The target was a Clp ATPase C-terminal domain-containing protein from Parcubacteria group bacterium CG23_combo_of_CG06-09_8_20_14_all_35_6, possibly a single domain of it.

Target sequence: MNRIDEIIIFNYLGKSEIKKIVNLELEKVVLRLKAKRINIRFTDKVKDFLAEKGFDPNLGARPLKRVIQQLILDPLALKIVTGEIKTSLPVLIDEDSGKIIFSLSEMKASKLREKVSTSSQ

Starting minibinder, 68 residues: EEDEEDFEEILKPAIQIVDDPKILLKIREFLKKTNGSDEAFREFLEAKVRDNDDSEDLKEFLKKVKED

Modelled complex:
């Protein structure tokens, strides 16, 4: 027996559930770009922006991939080719006043690795 | 002198992540203005279309590029 509550929750997505879907989709994008040697990070402002732009009460999360493609991936590619962004450094993707901003992050992948200084020293 | 590999290593992933033919056209126009390799662009576009067979817009764009 299908639960009516599950159907209602699925059709009425709360803000926290929408944010989780955004995080999952962005993780897929991060992994896909990492395989192409493009390291990107997203601020919380971008995640909130995508939650608003990428969801429609009638379509759910279907617009999200398209919004990510159109507002983030397509412009990023052009900036990489023109040299505005260098892929040798991680790219920080932010949002300001409804506009996506790309900048070079000082923090390389080393932030994801902590020094283990206790094992032999 | 920089390595030719460095630019192709930048161009290939850029083409791979774009779905919008208008952006691909902008990339191609930039390459033409800066004497970048149009042949490398065509090669990477062909590979992209081959690997992504569900985009009719990209297939049509590739046909136009080949007619040039």
């Amino acid at each position: 027996m299908n639960r009516i509550d599950e159907i209602i929750i699925f059709n009425y997505l709360g803000k926290s559930e929408i944010k989780k879907i955004v995080n999952l989709e962005l993780e897929k994008v991060v992994l896909r770009l990492k395989a192409k040697r493009i390291n990107i990070r997203f601020t919380d402002k971008v995640k909130d922006f995508l939650a608003e732009k990428g969801f429609d009460p009638n379509l759910g999360a279907r617009p999200l991939k398209r919004v990510i493609q159109q507002l983030i991936l397509d412009p990023l590619a052009l900036k990489i080719v023109t040299g505005e962004i260098k892929t040798s450094l991680p790219v920080l993707i932010d949002e300001d006043s409804g506009k996506i901003i790309f900048s070079l992050s000082e923090m390389k992948a080393s932030k994801l690795r902590e020094k283990v200084s206790t094992s032999s020293q | 002198e920089e390595d030719e590999e460095d630019f192709e290593e930048i161009l290939k992933p850029a083409i791979q992540i774009v779905d919008d033919p208008k952006i691909l056209l902008k990339i191609r126009e930039f390459l033409k203005k800066t004497n970048g390799s149009d042949e490398a662009f065509r090669e990477f576009l062909e590979a992209k279309v081959r690997d992504n067979d569900d985009s009719e817009d990209l297939k049509e764009f590739l046909k136009k590029v080949k007619e040039d």

The target's site combined a largely hydrophobic helical stretch (Leu73, Ala77, Leu78, Ile80, Val81, Thr82) with nearby Leu33, Lys36, Arg37, Ile38, Gln69, Asp74 and Thr87. The binder covered it with its first two helices and their connecting loop. All structures and effects were computed, and none was measured by experiment. Each mutant was compared with the parent, the best design up to that point.

As for A14F/I27M/L31Y, the binder ended up with far worse predicted binding. No reliable pose emerged. Binder Ala14 had sat against target Ala77, where a phenyl ring may not have fitted, although the swap at Ile27 also disturbed a residue resting on target Leu78 and Val81.

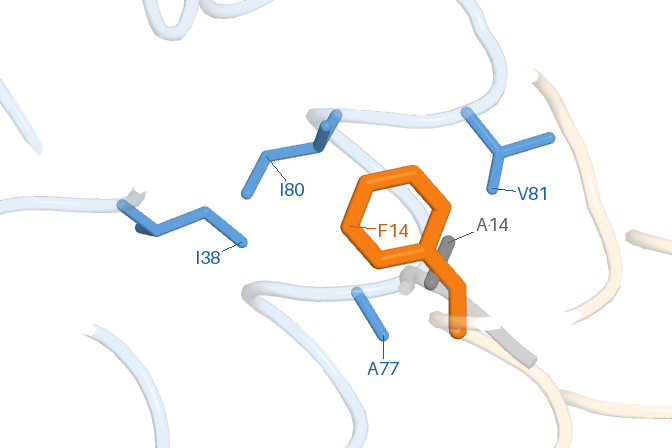
A14F near target Ala77, Ile80 and Val81, with the old side chain gray, the new one orange and target residues blue. Here and below, any dashes link polar atoms that lie close in one sampled model; the text goes by what most predictions agree on, which may be fewer bonds.

With F7L/A14T/D20A, the modelled complex seemed much more loosely bound. The binder could not be placed with confidence. Removing the charge of binder Asp20 beside target Asp74 should have eased repulsion, but threonine brought a branched, polar group to the spot facing target Ala77.

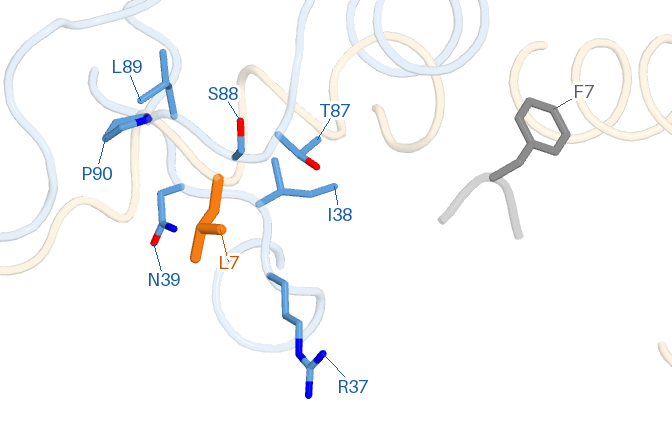
F7L overlaid on the parent's pose, near target Arg37, Ile38 and Thr87.

With F7L/A14V/F30L, predicted binding came out weaker than for the parent. Binder Val14 reached target Ile80 and Val81 as well as Ala77, and Leu30 kept the phenylalanine's contacts with target Val81 and Thr82. Leu7 lost a marginal touch on Val81. Crowding at position 14 or the loss of aromatic surface may have outweighed the added contacts.

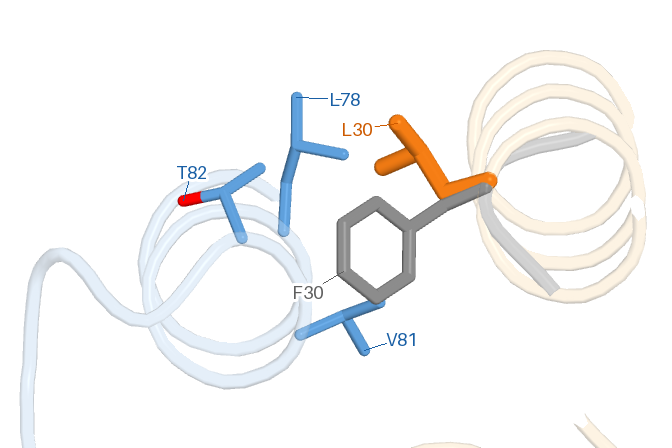
F30L near target Leu78, Val81 and Thr82, with the parent overlaid on the mutant's pose.

For D19M/D20N/D51R, the predicted affinity was sharply lowered relative to the parent. Binder Asp19 had lain against target Gln69 and made a backbone hydrogen bond to target Asp74, while Asp51 had no steady contact. Without a dependable pose, the cause stayed unclear.

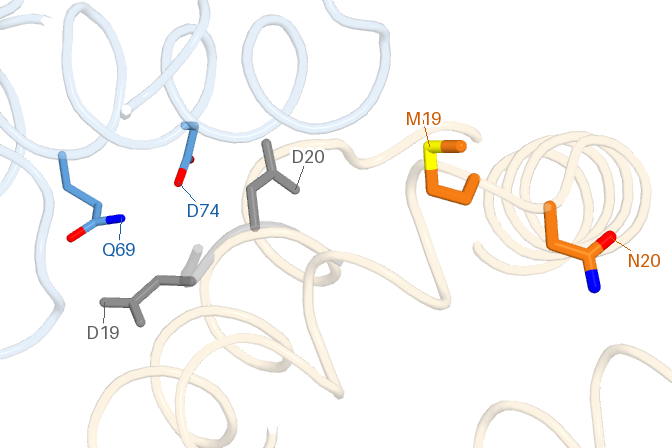
D19M/D20N overlaid on the parent's pose, beside target Gln69 and Asp74.

As for I10V/Q16L/F30L, the binder was predicted to bind far worse. Binder Val10 still met target Ile80, but Leu16 could not replace the glutamine's hydrogen bond to target Lys36, and Ile17 also left that lysine. Leu30 held target Val81 but lost Thr82. New contacts from binder Leu11 and Ile23 apparently did not compensate.

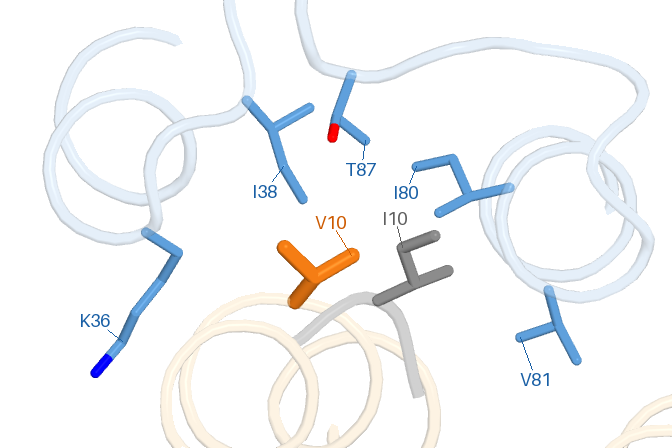
I10V among target Ile38, Ile80, Val81 and Thr87.

With I17L/D20H/F30I, the computed complex seemed more loosely bound. Binder Leu17 kept target Leu33 and Ala77 but traded Lys36 for Leu76, and Ile30 retained the old contacts. His20 removed the repulsion with target Asp74, yet neighbouring binder Asp19 lost its hold on Gln69 and Asp74, suggesting that the loop had shifted.

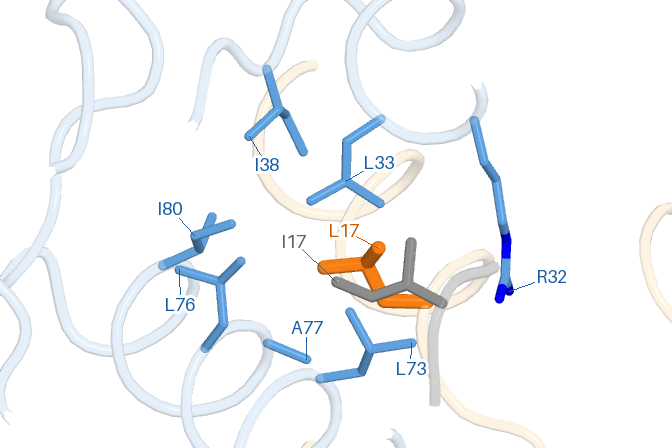
I17L among target Leu33, Leu73, Leu76 and Ala77.

With I17F/V18P/F30Y, predicted binding came out far weaker than for the parent. No convincing complex formed. Binder Ile17 had nestled among target Leu33, Lys36 and Ala77, with a backbone hydrogen bond to Gln69. A bulky ring there, followed by a proline lacking an amide hydrogen, may have distorted the turn.

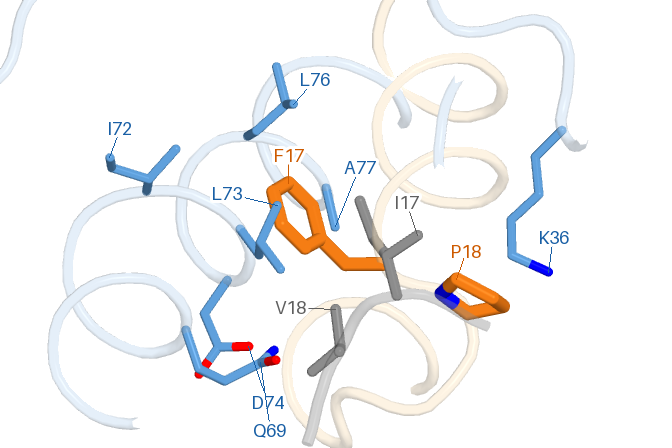
I17F/V18P overlaid on the parent's pose, near target Gln69, Leu73, Asp74 and Ala77.

For E1N/I10L/P13I, the predicted affinity was raised relative to the parent. Binder Leu10 kept target Ile80 and added Thr87. Ile13 lay against target Lys36 as the proline had, while Gln16 stopped packing on that lysine but kept its hydrogen bond. Asn1 made no steady contact. Leucine's reach and the removal of a proline from the first helix were both plausible contributors. This mutant became the parent.

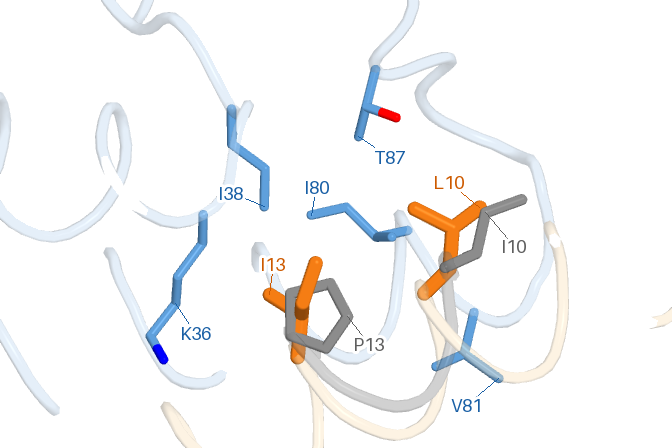
I10L/P13I near target Lys36, Ile38, Ile80 and Thr87.

As for L10R/V18S/D19M, the binder ended up with worse predicted binding. Binder Arg10 hydrogen-bonded to the backbone of target Ile80 and Val81 but gave up Thr87. Ser18 bonded to target Asp74, and Met19 preserved the aspartate's contacts. Hydrophobic contacts also grew elsewhere, so the new polar bonds perhaps failed to repay the cost of shedding water.

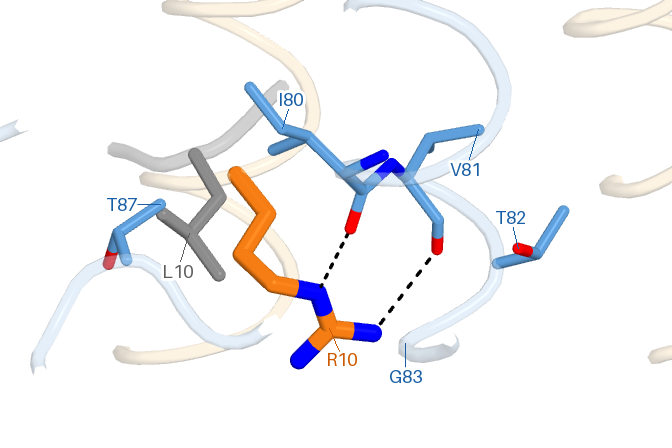
L10R beside target Ile80, Val81 and Thr87.

With E9R/D19M/A40L, the modelled complex seemed more tightly bound. Binder Glu9 had made no steady contact, whereas Arg9 hydrogen-bonded to the backbone of target Lys36 and lay along Arg37 despite their like charges. Met19 kept the contacts with target Gln69 and Asp74 while removing a negative charge near the latter. Binder Ile13 gained target Ile38, and Leu40 stayed out of the interface. No swap could be credited alone, and all were carried into the new parent.

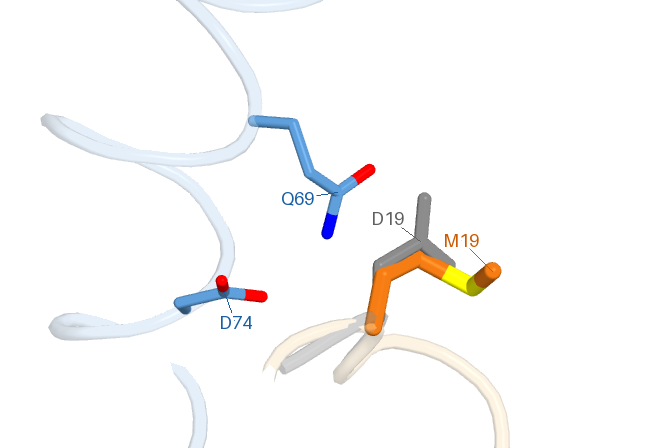
D19M beside target Gln69 and Asp74.

With Q16D/V18S/F30V, predicted binding came out far weaker than for the parent. Binder Asp16 replaced a hydrogen bond to target Lys36 with salt bridges to Arg32 and Lys36, and Ser18 only grazed the target. Val30 still touched target Val81 and Thr82. Exposed salt bridges often yield little, and valine probably covered this patch less well than phenylalanine.

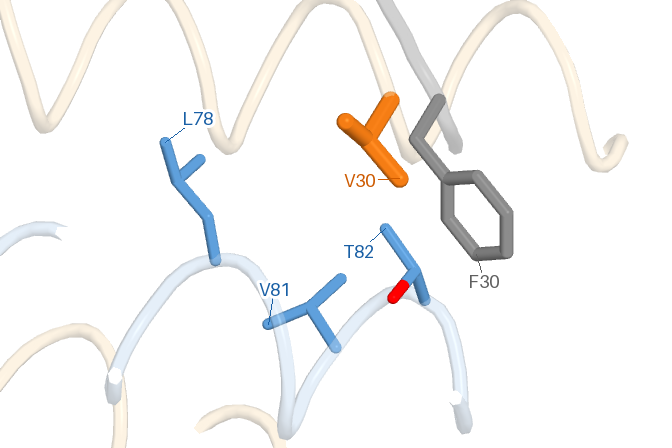
F30V near target Leu78, Val81 and Thr82.

For I15V/Q16D/F30T, the predicted affinity was greatly lowered relative to the parent. Binder Asp16 formed the same salt bridges, and Val15 made no steady contact. Thr30 scarcely reached target Val81 and Thr82, and binder Phe7 left Val81 as Leu31 moved onto it. This again suggested that charge pairing could not make up for a smaller residue 30.

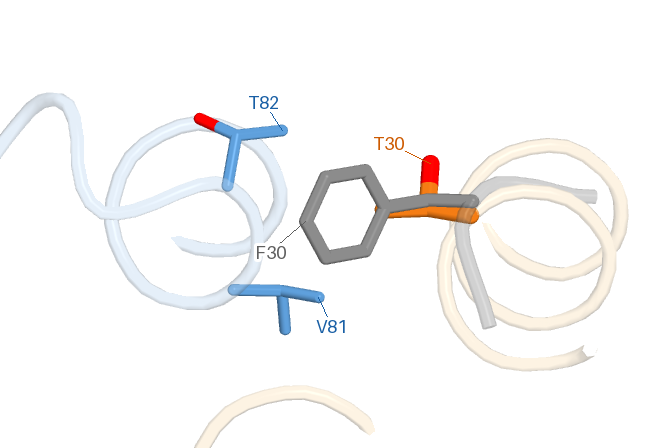
F30T opposite target Val81 and Thr82.

As for E2R/L10R/F30T, the binder was predicted to bind far worse. Binder Arg10 again bonded to the target backbone at Ile80 and Val81, and Arg9 gained a hydrogen bond to target Thr87, while Arg2 stayed clear. Both Thr30 and Phe7 lost contact with target Val81, which probably stripped away useful hydrophobic cover.

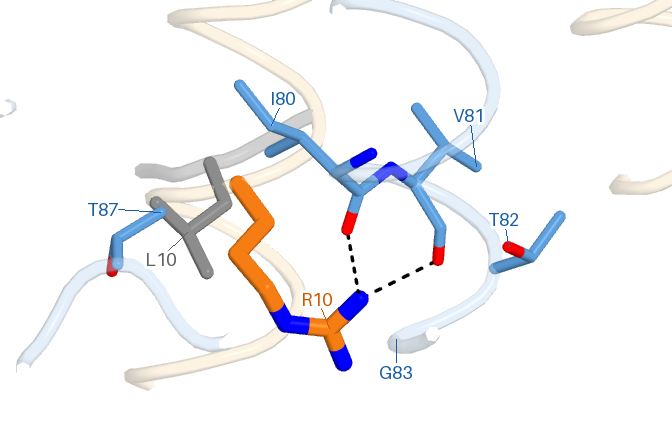
L10R near target Ile80, Val81, Gly83 and Thr87.

With A14L/I17F/V18R, the computed complex seemed much more loosely bound. Its pose was too uncertain to read. Binder Ala14 and Ile17 had both rested on target Ala77, with Ile17 also against Leu33 and Leu73, so enlarging them together may have overfilled the centre of the site.

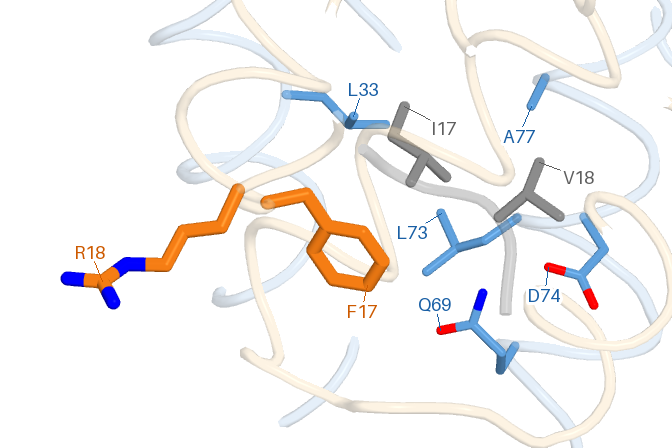
I17F/V18R overlaid on the parent's pose, near target Leu33, Gln69, Asp74 and Ala77.

With A14L/M19N/I23Y, predicted binding came out far weaker than for the parent. Again no trustworthy pose was found. Crowding against target Ala77 remained a possible cause, although binder Met19 and Ile23, which had both contacted target Asp74, changed too.

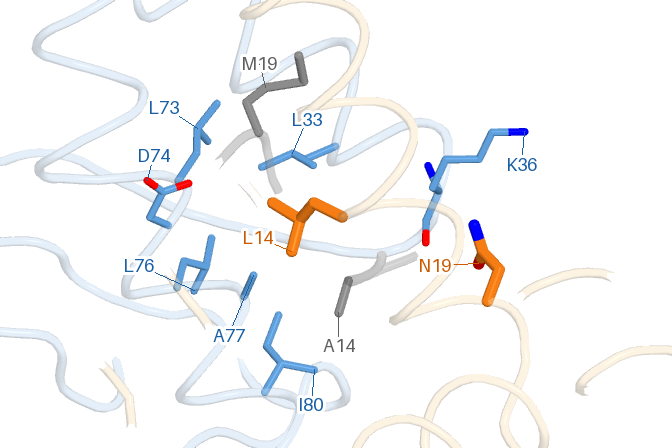
A14L/M19N near target Leu73, Asp74, Ala77 and Ile80.

For L10F/K26L/F30T, the predicted affinity was steeply lowered relative to the parent. The binder found no settled placement. The swaps put a ring where binder Leu10 had met target Ile80 and Thr87, shortened the side chain lying on target Leu78, and removed Phe30. Their effects could not be separated.

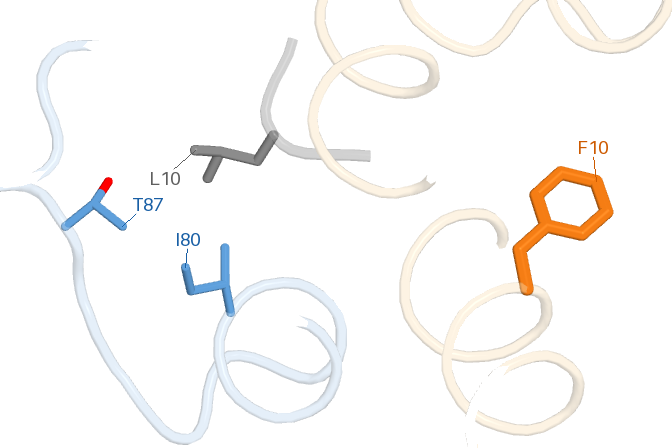
L10F overlaid on the parent's pose, beside target Ile80 and Thr87.

As for L10Y/I13L/V18I, the binder ended up with far worse predicted binding. The pose was again unreliable. Tyrosine, like phenylalanine, may have been too bulky at binder position 10, though reshaping Ile13 could also have spoiled its fit against target Lys36 and Ile38.

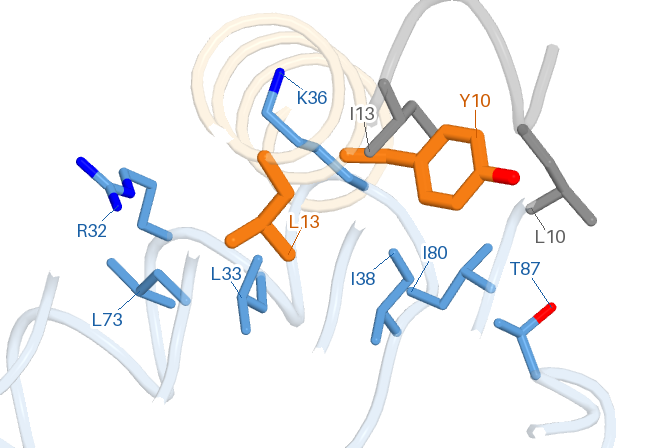
L10Y/I13L overlaid on the parent's pose, near target Lys36, Ile38, Ile80 and Thr87.

With A14I/I27M/F30H, the modelled complex seemed far more loosely bound. Binder Ile14 spread onto target Ile80 and Val81, Met27 added Leu78, and the more polar His30 kept Val81 and Thr82. However, binder Arg9 lost its packing on target Arg37, Ile13 left Ile38, and Gln16 lost its bond to Lys36. The larger residue 14 may have levered the first helix away from that edge.

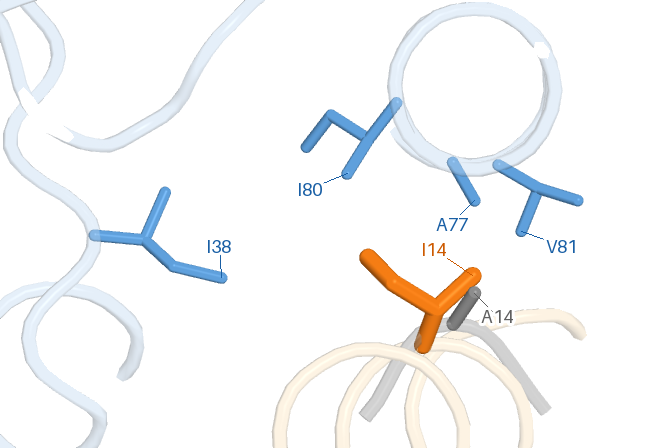
A14I among target Ile38, Ala77, Ile80 and Val81.

With Q16W/I17A/D20Y, predicted binding came out far weaker than for the parent. No credible pose remained. Tryptophan displaced the glutamine that had bonded to target Lys36, and alanine probably left a hollow against target Leu33, Leu73 and Ala77.

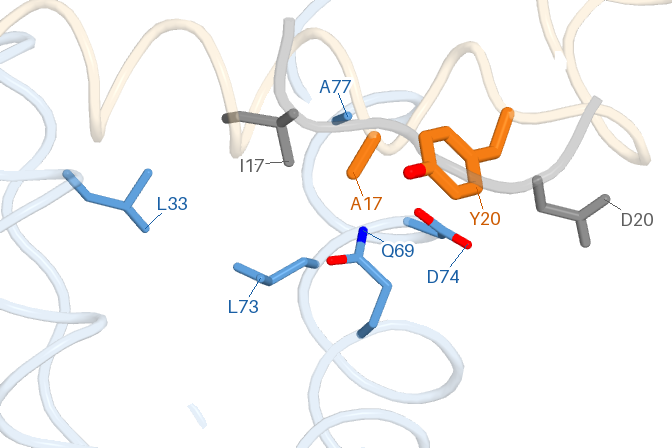
I17A/D20Y overlaid on the parent's pose, near target Leu33, Leu73, Asp74 and Ala77.

The best design carried E1N/E9R/I10L/P13I/D19M/A40L. It had a confidently modelled interface and was predicted to bind far better than the starting binder.

Final sequence: NEDEEDFERLLKIAIQIVMDPKILLKIREFLKKTNGSDELFREFLEAKVRDNDDSEDLKEFLKKVKED

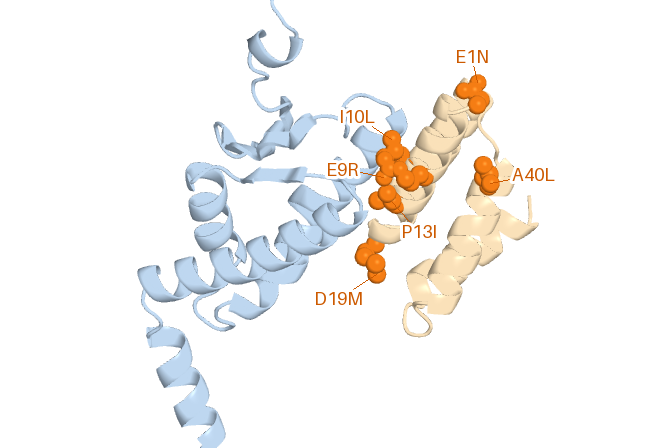
The final complex, with the target pale blue, the binder pale orange and side chains that differ from the start as orange spheres.

The predictions favored a closely fitted hydrophobic core, though swaps always came in groups and each preference remained an inference. On the binder, that meant a small Ala14 against target Ala77, Ile17 among Leu33, Leu73 and Ala77, Leu10 on Ile80 and Thr87, and Ile13 on Lys36 and Ile38. Binder Phe30 covered target Val81 and Thr82, helped on Val81 by Phe7 and Ile27, while Lys26 lay on Leu78.

At the rim, the favored design used binder Arg9 and Gln16 to hydrogen-bond with target Lys36, and the backbones of Ile17 and Met19 to engage target Gln69 and Asp74. The predictions argued against enlarging binder position 14, putting aromatics at 10 or 17, replacing Phe30, or trading hydrophobic fit for extra polar bonds. Even the apparent repulsion between binder Asp20 and target Asp74 was tolerated, and no mutant that removed it improved predicted binding.